The target is an HPr family phosphocarrier protein from Pseudodesulfovibrio sp., and the sequence used here may be a single domain of it. The site is a mostly helical patch edged by loops, approached by a 77-residue helical minibinder. All structures and binding effects described here come from computation, not experiment.

Target sequence: MTENTQTTDSEQDFSSVRIIIRGEHGLHARPAGKLAQKAQSFSSDIYLLAGENRADAKSILDVLTLAAGPGEIVEIQAKGDDADQALDALKRLFESNLEE

Starting binder: SRRRERIFYLLKAFVADNKDDPIVYEQFREDLIKRGVKSIKKELKRREKKFKSEEFKRLYRKFMRFLDEIEEELEEN

Predicted starting complex, target first:
């Protein structure tokens, strides 16, 4: 246990980005449905993390159970061939659809 | 961060937004099929006695009807 000091290669399986929920109503059914639909267009595995909770971004049921409200930080994680594209698309979707 | 009221939130979201947003409707349907409609109905029926409000009972009834419709679709070839 001597020298592989800071290389945590297994933890680089996911690309990630963090966003702040800005819409007045948080991740309610309409934005949750749009998020799930967009996430399904990518082949990558995609997850949302809020606090200690983790949701499959492709599942409206999981996303709704996060109950992420305005001002909360959500981490989007993606793993797969199109992970970077997925993160970009979902980040933009968060930034546009949570503004009513 | 407890998941105790998850079913109630799902029922409200389904009823409130279902008619006006086909994306919400289809996403609910696809997800319920993936998880297994019969399993979900069994779980909801097991918890039915804990539901006290008339609003919740009405939402529960509408959601169970939706699950029944999905089951009928899956049985048709």
């Amino acid at each position: 246990m001597t020298e592989n000091t800071q290389t945590t290669d297994s933890e680089q399986d996911f690309s990630s980005v963090r966003i702040i929920i800005r819409g007045e109503h948080g991740l309610h059914a309409r934005p949750a449905g749009k998020l799930a639909q967009k996430a399904q267009s990518f082949s990558s595995d995609i997850y949302l993390l809020a606090g200690e909770n983790r949701a499959d971004a492709k599942s409206i049921l999981d996303v709704l159970t996060l109950a992420a409200g305005p001002g909360e930080i959500v981490e989007i994680q993606a793993k797969g061939d199109d992970a970077d594209q997925a993160l970009d698309a979902l980040k933009r979707l968060f930034e546009s659809n949570l503004e009513e | 961060s407890r998941r105790r009221e998850r079913i109630f939130y799902l029922l409200k979201a389904f009823v409130a937004d279902n008619k006006d947003d086909p994306i919400v409707y289809e996403q609910f349907r696809e997800d319920l099929i993936k998880r297994g409609v019969k399993s979900i109905k069994k779980e909801l029926k097991r918890r039915e006695k804990k539901f006290k409000s008339e609003e919740f009972k009405r939402l529960y009834r509408k959601f169970m009807r939706f699950l029944d419709e999905i089951e009928e679709e899956l049985e048709e070839n």

At the outset, the binder's first two helices cover the target's nonpolar I60, L61 and L64, with polar contacts to its R30, Q40, S59 and D62. Each variant is made from the current lead, initially the starting binder, and compared with it. Mutations always refer to binder positions.

Problem: What happens with I to Q at position 23 and F to Y at position 28?

Solution: The variant is predicted to bind far worse and has no reliable placement. In helix 2, I23 lies against target K34 and Q37, and F28 covers target I60, L61 and L64. Both mutations add polarity at packing positions, but their effects cannot be separated.

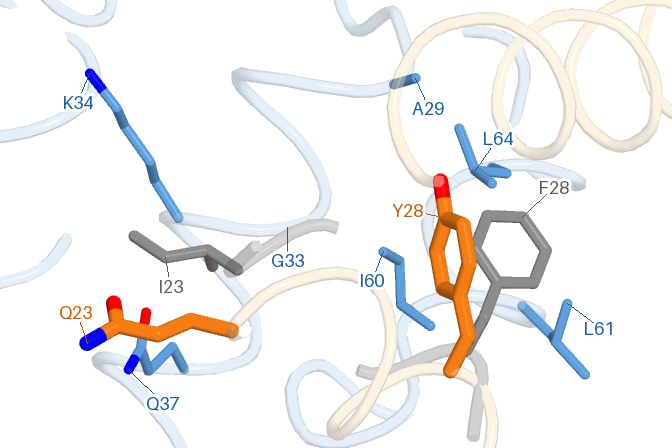
I to Q at position 23 and F to Y at position 28 near target K34, Q37, I60, L61 and L64, with old side chains gray, new ones orange and target residues blue. These views use one predicted model apiece and draw its polar contacts as dashes; some don't hold up in repeat predictions, and the text doesn't count them.

Problem: How does R to Y at position 35 fare?

Solution: It ranks far worse, and its docking is uncertain. R35, in helix 2, hydrogen-bonds to target S59, rests on L61 and forms a salt bridge with D62. Losing that charge pairing is a likely cause.

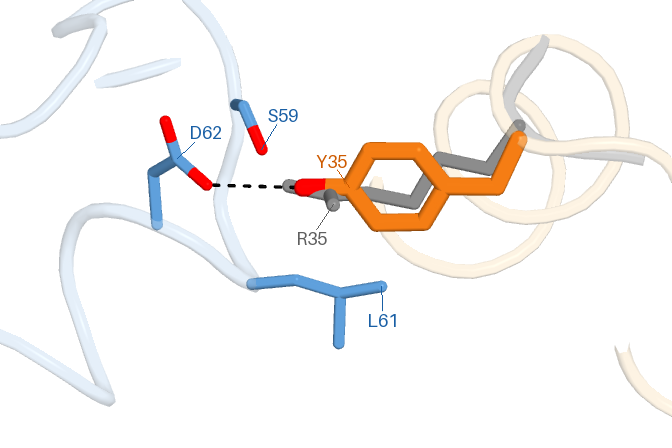
R to Y at position 35, with target S59, L61 and D62.

Problem: What about Q to D at position 27 with L to F at position 32?

Solution: Predicted binding is far worse, with no dependable arrangement. Q27 lies along target G33, Q37 and I60 and hydrogen-bonds to Q40, while L32 only grazes target L61. The shorter, charged aspartate may fit poorly, though the bulkier phenylalanine could contribute.

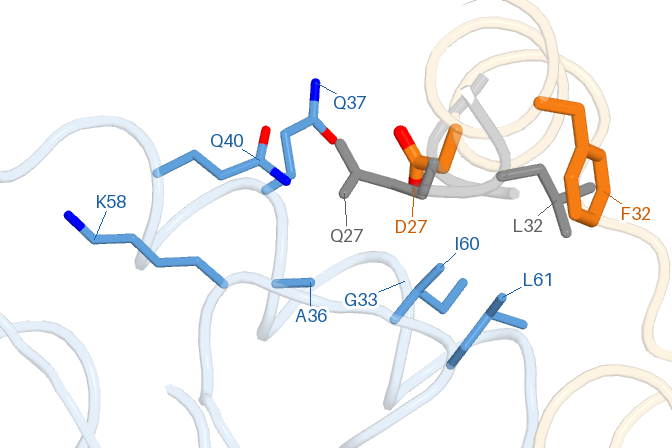
Mutations at positions 27 and 32, with target Q37, Q40, I60 and L61.

Problem: What follows from A to M at position 13, F to L at position 28, E to Q at position 30 and D to Y at position 31?

Solution: This variant ranks worse and cannot be placed with confidence. A13 and E30 hardly meet the target, but F28 covers its nonpolar patch, and D31 hydrogen-bonds to target S59 and the backbone of I60 and L61. Tyrosine probably cannot reproduce that carboxylate network, though no mutation is isolated.

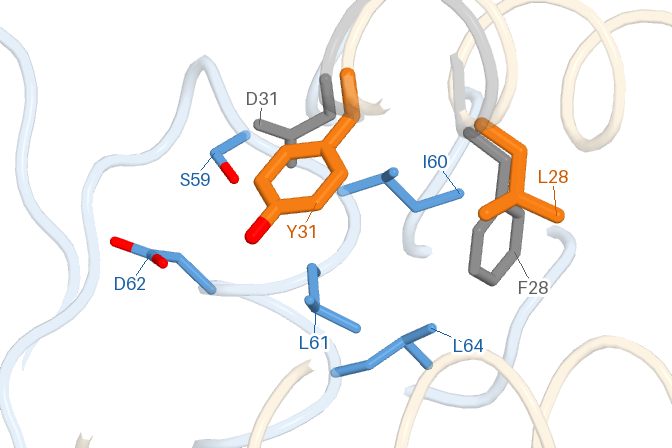
Mutations at positions 28 and 31, with target S59, I60, L61 and L64.

Problem: Does R to K at position 47 make a difference?

Solution: The ranking is essentially unchanged, so the lead stays. This helix 3 position remains positive and makes no lasting target contact with either residue.

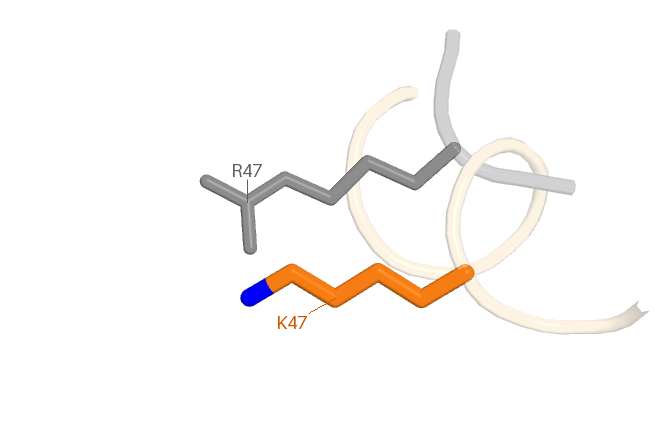
R to K at position 47, with no target residue near enough to draw.

Problem: How does the binder take S to I at position 1, V to T at position 24, Q to H at position 27 and F to M at position 28?

Solution: It is predicted to bind far worse, without a trustworthy docking. S1 is off the interface, but V24 touches target A29, and Q27 and F28 share target I60. Altering all three plausibly disturbs the fit of helix 2.

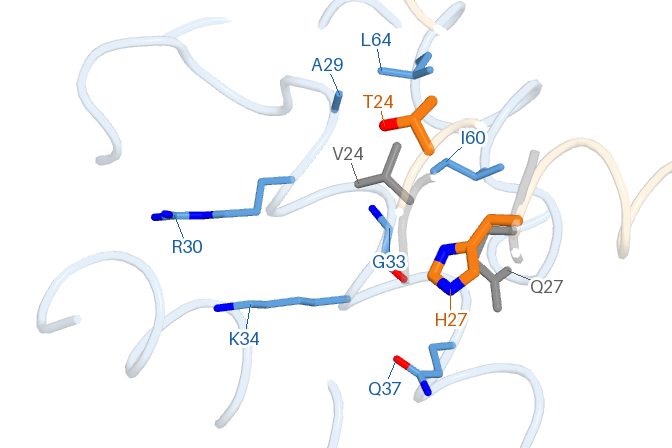
Mutations at positions 24 and 27, with target A29, G33, Q37 and I60.

Problem: What comes of S to L at position 1, L to N at position 10, F to W at position 28 and R to Q at position 35?

Solution: The combination ranks far worse, and its placement is unresolved. L10, in helix 1, and F28 both cover target L61 and L64. One becomes polar, the other bulkier, and position 35 loses the charge facing target D62. Any of these could hurt.

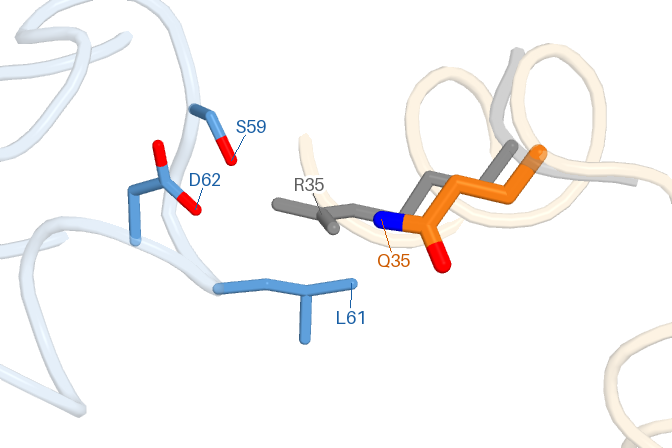
R to Q at position 35, laid onto the earlier design's pose, with target S59, L61 and D62.

Problem: What is the effect of A to S at position 13, E to H at position 30, R to K at position 47 and L to V at position 67?

Solution: The variant is predicted to bind better and becomes the current lead with all four mutations. Where A13 only brushes target A29 and L64, S13 nestles against both and H28. H30 still just skims target Q40, and positions 47 and 67 stay off the interface. Binder R6 gains a hydrogen bond to target N53, and binder Y9 engages the target's H25 backbone and L27. Helix 1 may be seated more closely, but no single mutation earns the credit.

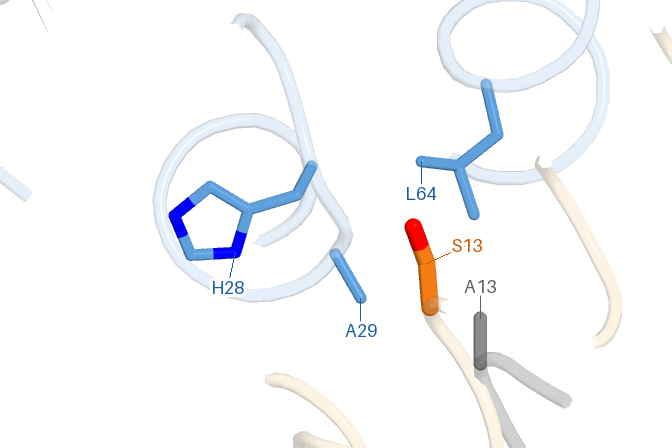
A to S at position 13, with target H28, A29 and L64.

Problem: What about I to L at position 23 with Q to R at position 27?

Solution: The pair ranks far worse and yields no convincing complex. I23 and Q27 lie along the target helix carrying G33 and Q37. A long, charged arginine may suit this close fit poorly, and leucine's different branching could also matter.

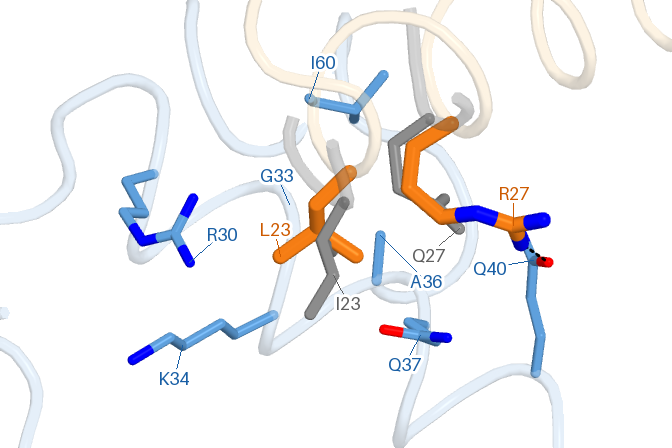
Mutations at positions 23 and 27, with target G33, K34, Q37 and Q40.

Problem: How does N to Y at position 18 fare?

Solution: It ranks better and joins the current lead. Neither residue steadily touches the target from this helix 1 position. Binder D21 gains packing on target R30, while binder S13 loses target H28, and D17 loses hydrogen bonds to H28 and the A29 backbone. These contacts do not explain the gain.

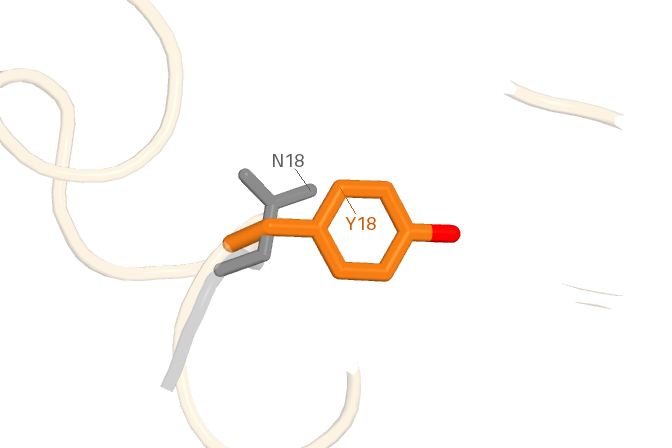
N to Y at position 18, with no target residue near enough to draw.

Problem: What happens with R to Y at position 6 and I to H at position 23?

Solution: Binding is predicted to be far worse. Y6 still touches target T65 but lacks arginine's hydrogen bond to N53. H23 only grazes target Q37, whereas I23 packs against G33, K34 and Q37. Either loss could be responsible.

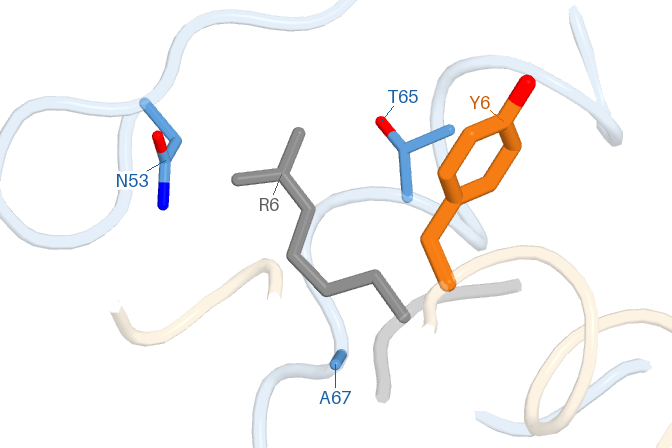
R to Y at position 6, with target N53, T65 and A67.

Problem: What do Y to I at position 9 and F to Y at position 14 do?

Solution: Together they rank far worse. Y9 hydrogen-bonds to the backbone of target H25, L27 and H28 and packs against L27, H28, L64 and A67. Isoleucine, with neither ring nor hydroxyl, keeps none of this. Position 14 loses only a faint touch on target A29, so position 9 is the likelier cause.

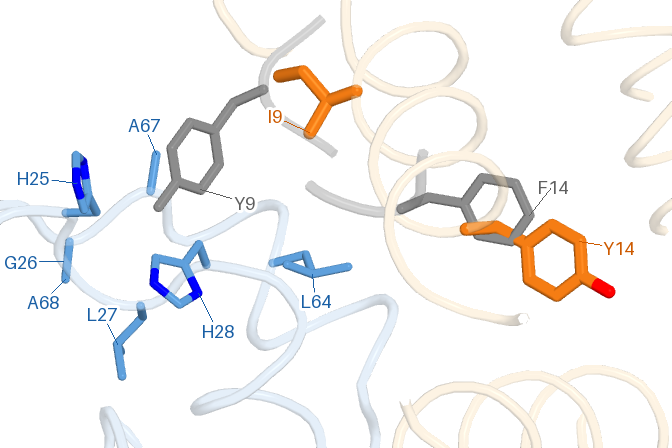
Mutations at positions 9 and 14, with target H25, L27, H28 and L64.

Problem: What about Q to V at position 27 alone?

Solution: The variant is predicted to bind far worse. V27 still touches target A36, Q37 and I60, but loses G33 and bonds to Q40 through backbone only. The binder shifts, and its Y9 loses bonds to the target's H25 and L27 backbone. Glutamine's reach and amide seem to help hold the alignment.

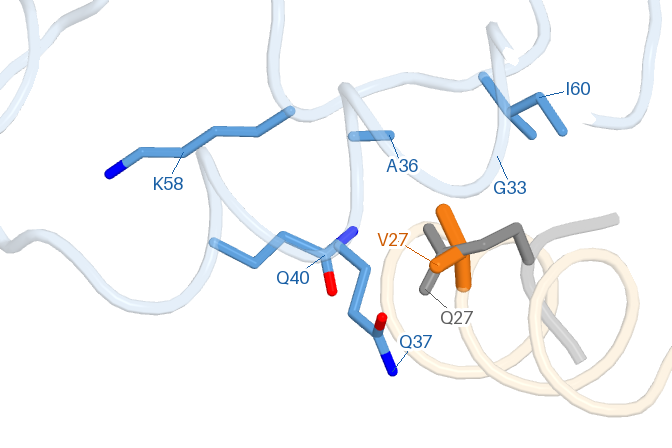
Q to V at position 27, with target G33, Q37, Q40 and I60.

Problem: How do Y to V at position 9 and F to L at position 28 fare?

Solution: They rank far worse. V9 gives up all of tyrosine's contacts, and L28 keeps target I60 and L61 but misses L64. Binder L10 also loses target L61. The smaller side chains probably leave this surface underfilled.

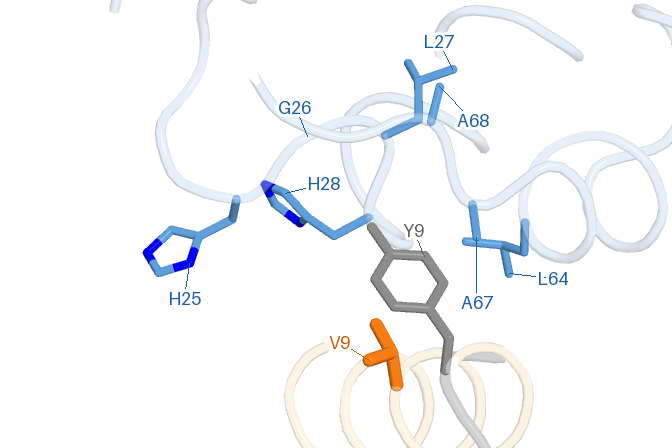
Y to V at position 9, with target H25, L27, H28 and L64.

Problem: What follows from R to N at position 6, L to M at position 10, F to Y at position 28 and R to K at position 35?

Solution: Predicted binding is worse. M10 and Y28 preserve their nonpolar contacts, so tyrosine can fit at position 28. N6 trades a hydrogen bond to target N53 for one to the T65 backbone. K35 keeps the salt bridge to target D62 but not the bond to S59. The polar changes may explain the drop, though none is isolated.

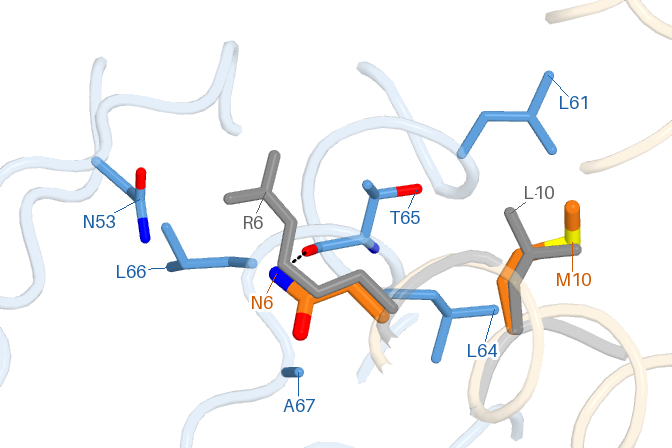
Mutations at positions 6 and 10, with target N53, L61, L64 and T65.

Problem: What comes of Y to K at position 9, L to A at position 10, S to N at position 13 and E to L at position 43?

Solution: This set ranks far worse. K9 makes no lasting contact, A10 keeps target L64 but loses L61, and N13 touches target H28 instead of A29 and L64. Position 43 stays off the interface. Helix 1 probably suffers from the thinner packing.

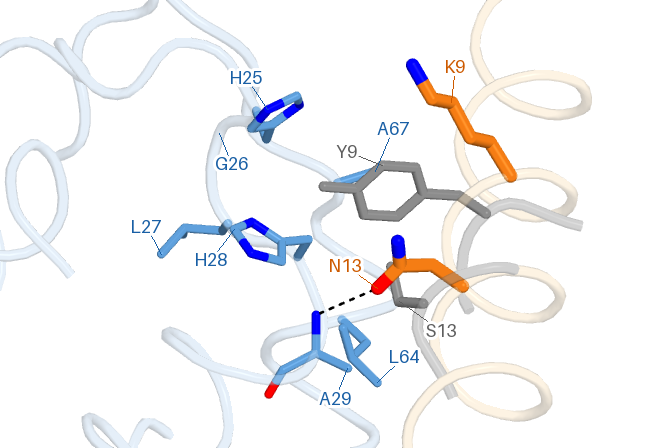
Mutations at positions 9 and 13, with target H25, L27, H28, A29 and L64.

Problem: What happens with D to E at position 21 and Y to R at position 25?

Solution: The variant is predicted to bind better, and both mutations enter the current lead. The loop residue E21 keeps the salt bridge to target R30, while position 25 makes no steady contact before or after. The binder shifts: its R3 bonds to the target's T65 backbone, its R6 leaves target N53 for A67 and G69, and its Y9 loses backbone bonds to target H25 and L27. Glutamate's extra length may permit this seating, but position 25 could also contribute.

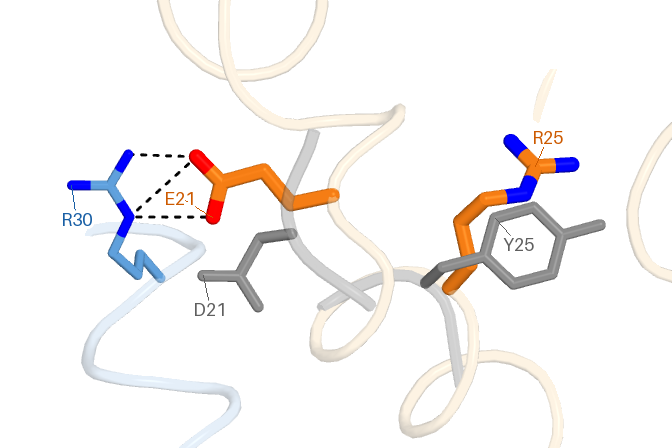
Mutations at positions 21 and 25, with target R30.

Problem: How does R to A at position 35 fare?

Solution: It ranks far worse. Alanine loses both the hydrogen bond to target S59 and the salt bridge to D62, and the binder shifts again. Since tyrosine also fares badly here, the arginine's polar contacts appear important.

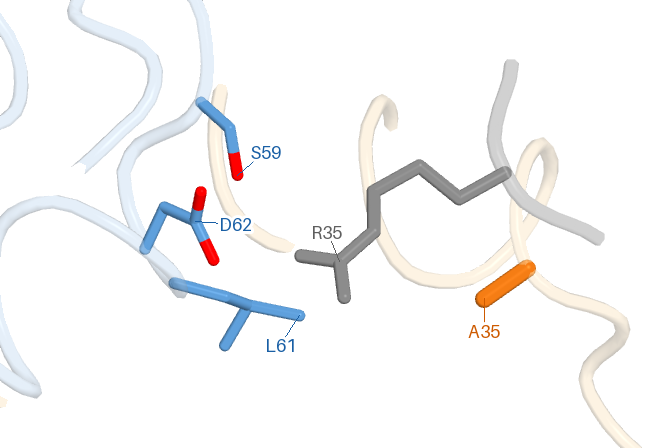
R to A at position 35, with target S59, L61 and D62.

The best design overall is the lead carrying S13, Y18, E21, R25, H30, K47 and V67. It ranks far better than the start, and its interface is predicted with confidence.

Final binder: SRRRERIFYLLKSFVADYKDEPIVREQFRHDLIKRGVKSIKKELKRKEKKFKSEEFKRLYRKFMRFVDEIEEELEEN

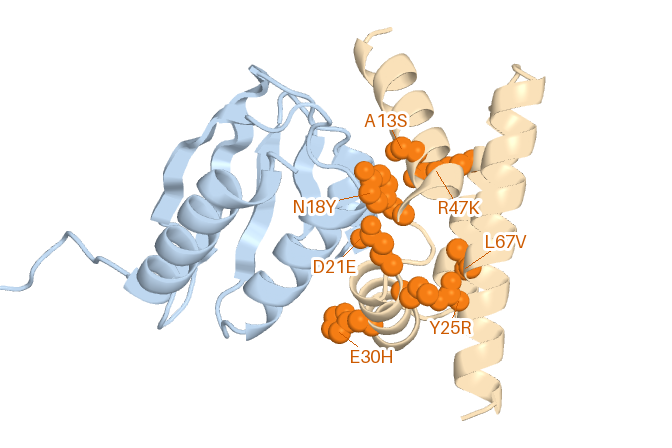
The final complex, with the target pale blue, the binder pale orange and side chains that differ from the start as orange spheres.

For this target, the predictions favor nonpolar packing framed by well-placed polar groups. Binder F28 covers target I60, L61 and L64, and binder I23 and Q27 follow the target helix around G33 and Q37, with Q27 bonding to Q40. Binder D31 supplies a carboxylate for target S59 and the adjoining backbone, while R35 reaches both S59 and D62. An acidic residue at position 21 pairs with target R30. Along the final helix 1, Y9 meets target H25, L10 touches H28 and A67, and Y18 now lies against H28, A29 and R30.

The clearest things to avoid are trading R35 for an uncharged residue and shortening Q27 to valine. The predictions also discourage replacing Y9, I23, F28 or D31, although those positions change only alongside others, leaving their individual roles less certain.